Scientist: The target is a DNA-binding helix-turn-helix protein from Turicibacter, possibly just one domain, with this sequence: MNGIGSKIRVERNKHGWTQVELANKMNLSKQTINNWEHGRRIPDIQTLKELSNLFNVSLEYLVGESSPAVPENHLVNTVNKIKDTFGDDAVVLFKDISDFDEEDFEKLKTLVELVKNQKK

The starting design is an antibody Fv: VH: EVQLVESGGGLVQPGGSLRLSCAASGFTISSGRMHWVRQAPGKGLEWVARIDPRKGEIRYADSVKGRFTISADTSKNTAYLQMNSLRAEDTAVYYCAREKLLEGVLTGHLEYWGQGTLVTVSS VL: DIQMTQSPSSLSASVGDRVTITCRASQDIDDDDDNDVAWYQQKPGKAPKLLIYWTSNLQSGVPSRFSGSGSGTDFTLTISSLQPEDFATYYCQQSNKNSSTFGQGTKVEIK

How does it sit?

Colleague: All structures and binding outcomes here are computed, not measured. Numbering runs sequentially along each chain. Binder residues are marked HC (heavy chain) or LC (light chain), and unmarked ones are the target's.

In CDR-H3, HC Leu102, HC Glu103 and HC Val105 gather around Val10, on a target helix. In CDR-L1, LC Asp30, LC Asp33 and LC Asp36 form salt bridges with Arg40, Lys30 and Arg9, respectively. CDR-L2 lays LC Trp54 across Ser6, Arg9 and Val10, and also reaches His38. Each round edits the incumbent, the best design so far.

Scientist: Tell me whether HC Leu102Val, LC Trp54Tyr and LC Thr55Ser affect binding.

Colleague: They seem to: predicted binding weakens. HC Leu102 originally rests against Asn2 and Val10, and LC Thr55 against His38. All three replacements are smaller, so lost packing is plausible, but no reliable pose emerges to confirm it.

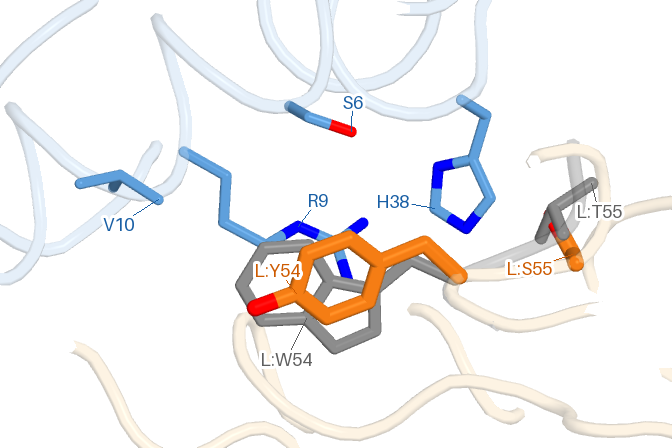
LC Trp54Tyr and LC Thr55Ser near Ser6, Arg9, Val10 and His38, with old side chains gray, new ones orange and target residues blue. These views use one predicted model apiece and draw its polar contacts as dashes; some don't hold up in repeat predictions, and the text doesn't count them.

Scientist: What's the binding outcome of LC Asp30Asn, LC Asp33Ser and LC Thr55Gln?

Colleague: A predicted reduction. LC Asn30 and LC Gln55 hydrogen-bond to His38, but the salt bridges to Arg40 and Lys30 disappear, and LC Ser33 finds no lasting partner. The pose shifts, and LC Asp36 and LC Ser56 lose their bonds to His38. Removing acids probably suits this basic surface poorly.

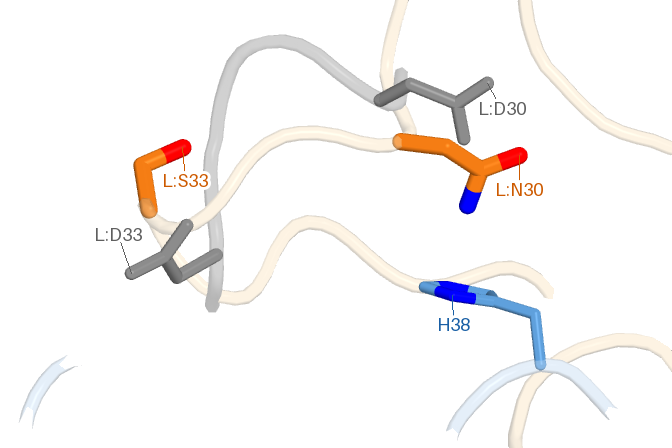
LC Asp33Ser and LC Asp30Asn, shown with His38.

Scientist: Could you check whether HC Leu102Trp, LC Asp30Glu and LC Tyr53Trp give the target a stronger partner?

Colleague: No, a predicted equivalent, so the incumbent stays. LC Glu30 keeps the charge and the Arg40 salt bridge. HC Trp102 only grazes Ser6 and Val10, the framework's LC Trp53 loses the hydrogen bond to Asn2, and HC Glu103 loses its Lys14 salt bridge and Tyr61 bond. Those contacts may be dispensable, or their loss offset.

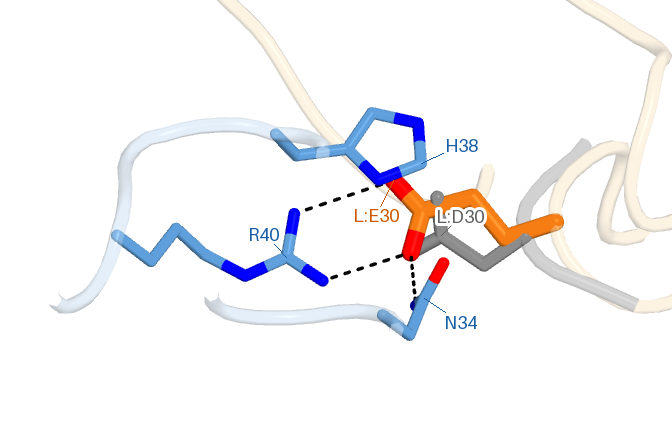
LC Asp30Glu with Asn34, His38 and Arg40.

Scientist: Would you expect HC Leu102Phe, LC Asp36Leu and LC Asn57Asp to destabilise the complex?

Colleague: Yes, it is likely destabilised, and badly. There is no trustworthy pose, but leucine cannot reproduce LC Asp36's salt bridge to Arg9 or hydrogen bond to His38. LC Asn57's bond to Ser6 is also at stake. Bulk at HC 102 is a doubtful culprit, since tryptophan is tolerated.

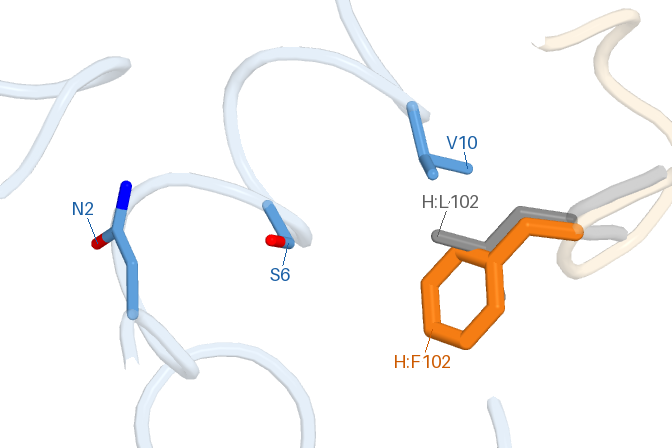
HC Leu102Phe with Asn2, Ser6 and Val10.

Scientist: With HC Leu102Ile, LC Asn57Lys and LC Ser100Thr, would you call the binder stronger or weaker?

Colleague: Weaker, by prediction. HC Ile102 merely brushes Asn2 and Val10, LC Lys57 drops the Ser6 hydrogen bond, and LC Trp54 slips off Val10. LC 100, in CDR-L3, makes no stable contact either way. A new salt bridge from LC Asp34 to Arg9 apparently cannot offset the looser fit.

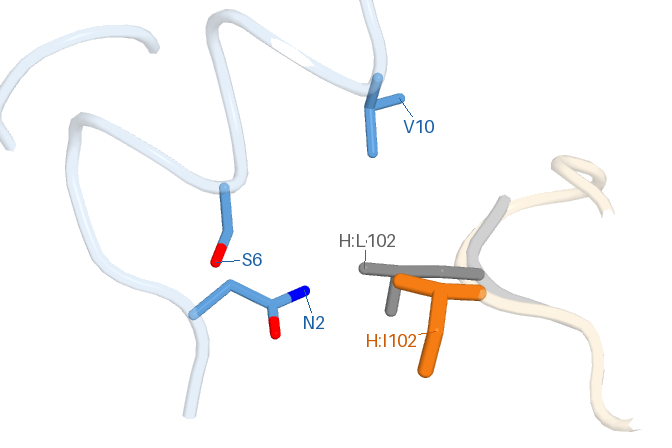
HC Leu102Ile with Asn2, Ser6 and Val10.

Scientist: Tell me whether HC Glu103Asp, LC Thr55Ser and LC Leu58Val affect binding.

Colleague: They don't appear to in the predictions, so none is kept. The shorter HC Asp103 loses Tyr61 but retains Val10 and the Lys14 salt bridge, and still sits near the like-charged Glu11. LC Ser55 loosens on His38, and LC Val58 gives up a faint contact with Met1. This suggests the first round's loss owes more to its other edits than to LC Thr55Ser.

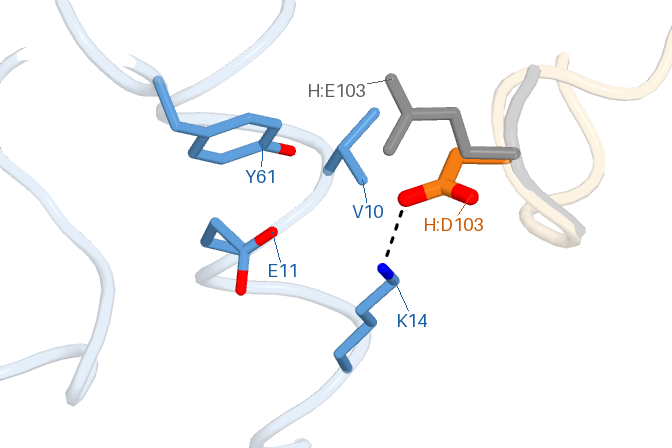
HC Glu103Asp with Val10, Glu11, Lys14 and Tyr61.

Scientist: What's the outcome of LC Asp36Gln, LC Thr55Lys and LC Ser56Ile?

Colleague: A reduction in predicted binding, without a dependable pose. All three original residues contact His38, LC Ser56 by hydrogen-bonding to its backbone. Removing Arg9's acidic partner while adding lysine near a basic surface could explain it.

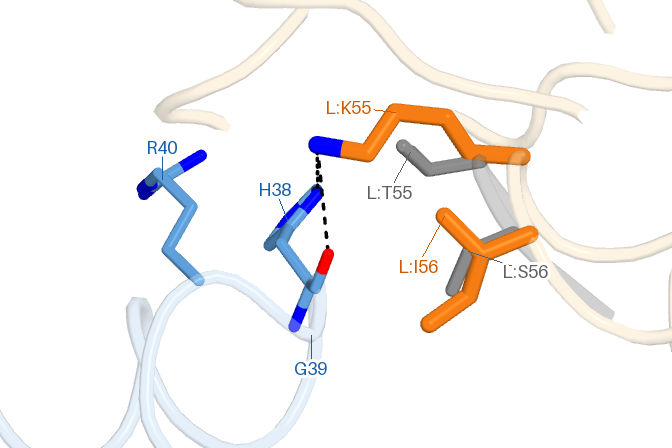
LC Thr55Lys and LC Ser56Ile with His38, Gly39 and Arg40.

Scientist: Do HC Glu103Gly, LC Ser56Asp and LC Asn57Glu give the target a stronger partner?

Colleague: No, a weaker one is predicted. HC Gly103 bonds through its backbone to Asp84 but has no side chain for Val10, Lys14 or Tyr61, and HC Leu102 leaves Val10 too. LC Glu57 keeps the Ser6 bond, while LC Asp56 only skims His38 and Gly39. Extra acid doesn't appear to help everywhere.

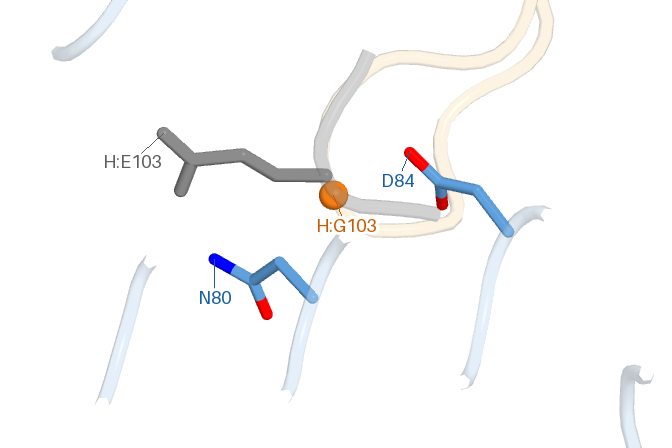
HC Glu103Gly with Asn80 and Asp84.

Scientist: Would you expect HC Leu102Ile, HC Glu103Phe and LC Ser56Asn to destabilise the complex?

Colleague: Yes, it is likely destabilised. HC Ile102 retains Val10 but not Asn2, and LC Asn56 preserves the bond to His38's backbone. HC Phe103 lies against Val10 and Pro68 and bonds to Lys14 through its backbone, but its ring cannot replace the polar side-chain contacts with Lys14 and Tyr61. That may contribute.

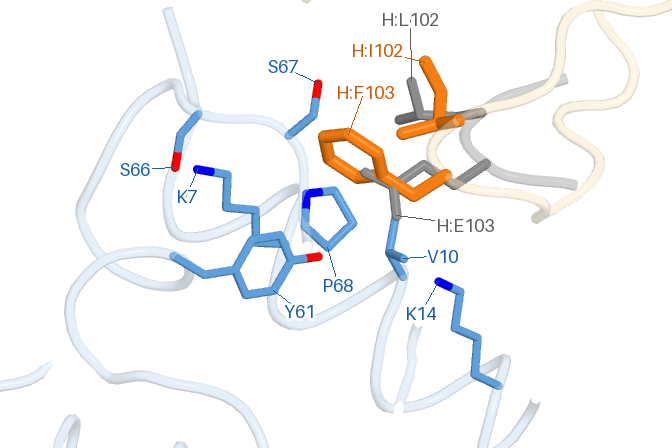
HC Glu103Phe and HC Leu102Ile with Val10, Lys14, Tyr61 and Pro68.

Scientist: With HC Glu103Gln, LC Asp31Asn and LC Asn57Trp, is the binder stronger or weaker?

Colleague: Stronger, by prediction, and this becomes the incumbent. HC Gln103 keeps glutamate's reach without its charge beside Glu11, hydrogen-bonding to Lys14, Tyr61 and Asn80. LC Trp57 trades the Ser6 bond for broad packing over Gly3, Gly5, Ser6, Glu37 and Gly39, plus a bond to Glu37's backbone. Glycines leave backbone exposed, which plausibly suits a flat ring. LC Asn31 turns a marginal contact with Lys30 into a backbone hydrogen bond. No edit can take sole credit.

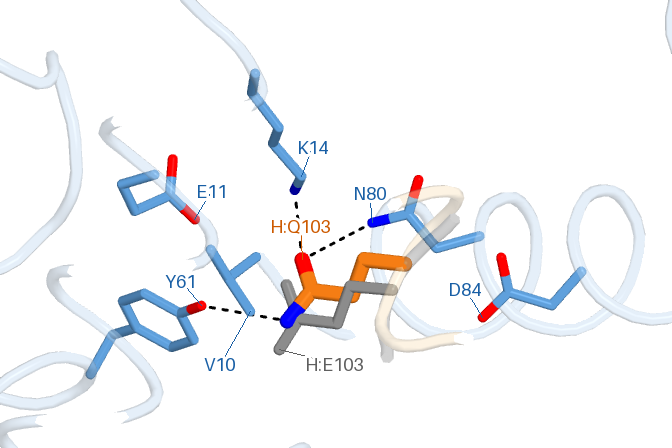
HC Glu103Gln with Val10, Glu11, Lys14, Tyr61, Asn80 and Asp84.

Scientist: Tell me whether HC Thr107Val, LC Ser56Val and LC Leu58Ile affect binding.

Colleague: They seem to: predicted binding improves, so all three carry forward. Only LC Val56 touches the target, packing against His38 where serine bonded to the backbone. HC Gln103 gains packing on Tyr61 but loses its Lys14 bond. Nonpolar contact with His38 may help, though the similar isoleucine appears in a losing round, alongside different edits.

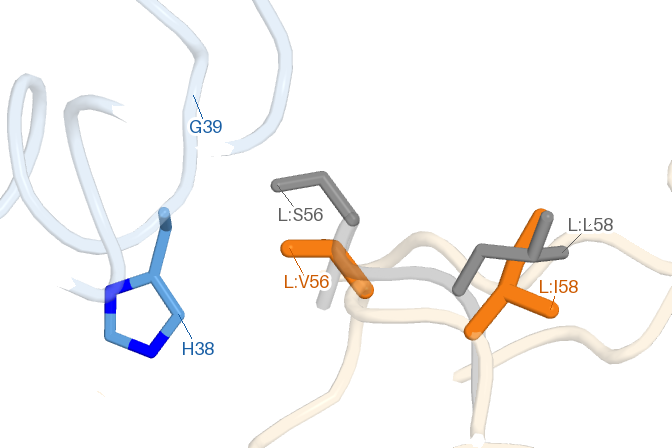
LC Ser56Val and LC Leu58Ile with His38 and Gly39.

Scientist: What's the binding outcome of HC Ile58Thr, HC Leu101Thr and LC Ser99Pro?

Colleague: A predicted reduction. These positions, in CDR-H2, CDR-H3 and CDR-L3, make no lasting target contact before or after. Yet the pose shifts: HC Gln103 regains its Lys14 bond, while LC Asp36 loses His38 and LC Trp54 loses Ser6. Altered loop shape, perhaps from the rigid proline, is one possible cause.

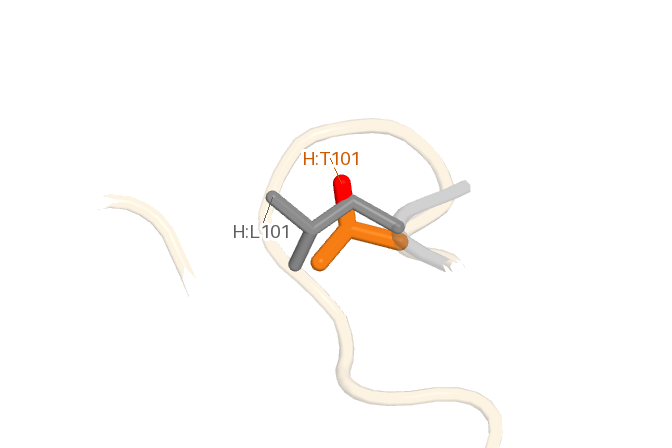
HC Leu101Thr, with no target residue close enough to draw.

Scientist: Do HC Leu102Gln, LC Asp33Leu and LC Trp54Ser give the target a stronger partner?

Colleague: No, a far weaker one is predicted, with no credible pose. In the incumbent, HC Leu102 and LC Trp54 cover Val10, while LC Asp33 pairs with Arg12 and Lys30. The edits put polar groups against a hydrophobic patch and a hydrophobic group among charges, probably a mismatch on both sides.

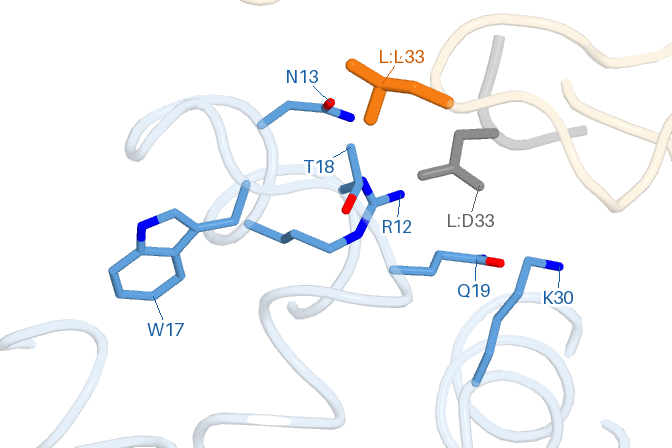
LC Asp33Leu with Arg12, Thr18, Gln19 and Lys30.

Scientist: Would you expect HC Leu101Thr, LC Ile29Leu and LC Ser95Gly to destabilise the complex?

Colleague: No, it is likely stabilised, making this the incumbent. None of these positions holds the target directly, but the pose shifts, LC Asp34 forms a salt bridge with Arg9, and HC Gln103 recovers its Lys14 bond. The effect looks indirect, and the contacts don't identify the responsible edit. HC Leu101Thr appears in both a loss and a gain, so its companions seem to matter.

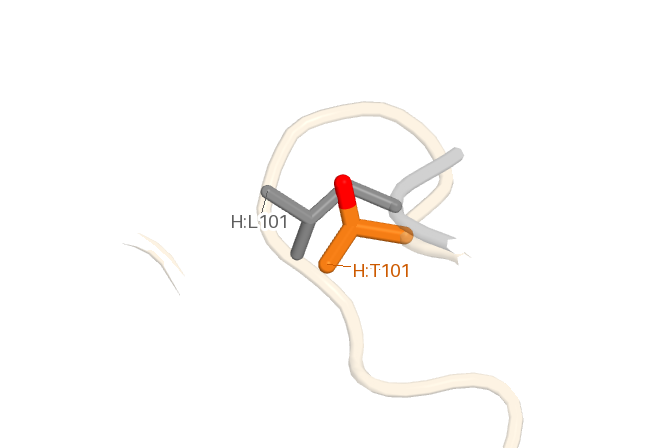
HC Leu101Thr, with no target residue within drawing range.

Scientist: Which design is best overall?

Colleague: This incumbent, predicted to bind far better than the start. It carries HC Leu101Thr, HC Glu103Gln, HC Thr107Val, LC Ile29Leu, LC Asp31Asn, LC Ser56Val, LC Asn57Trp, LC Leu58Ile and LC Ser95Gly. Its sequence is: VH: EVQLVESGGGLVQPGGSLRLSCAASGFTISSGRMHWVRQAPGKGLEWVARIDPRKGEIRYADSVKGRFTISADTSKNTAYLQMNSLRAEDTAVYYCAREKTLQGVLVGHLEYWGQGTLVTVSS VL: DIQMTQSPSSLSASVGDRVTITCRASQDLDNDDDNDVAWYQQKPGKAPKLLIYWTVWIQSGVPSRFSGSGSGTDFTLTISSLQPEDFATYYCQQGNKNSSTFGQGTKVEIK

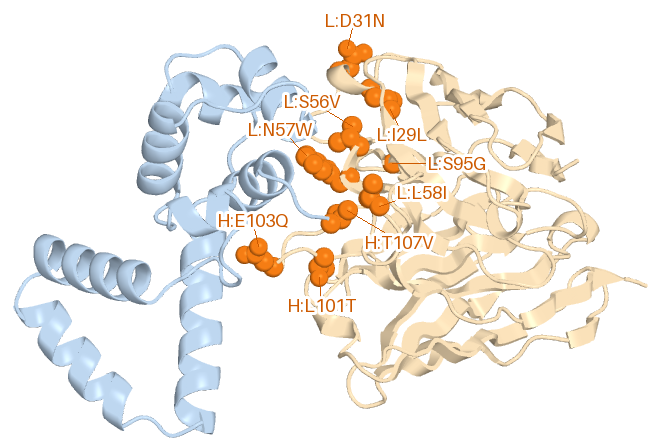
The final complex, target pale blue and binder pale orange, with side chains that differ from the start as orange spheres.

Scientist: What does this target want from a binder?

Colleague: The predictions favor hydrophobic cover for Val10 from HC Leu102, HC Val105 and LC Trp54, with the long, neutral, polar HC Gln103 reaching Lys14 and Tyr61. They favor acids at LC 33, LC 34 and LC 36, facing Arg9 and Arg12. In CDR-L2, they favor a small nonpolar side chain at LC 56 against His38, and tryptophan at LC 57 over Gly5, Ser6 and Gly39.

They disfavor removing the acid at LC 33 or LC 36, shrinking LC Trp54 or HC Leu102, putting glycine or phenylalanine at HC 103, and placing charge at LC 55 through LC 57. Every edit comes in a group, so these preferences remain inferences.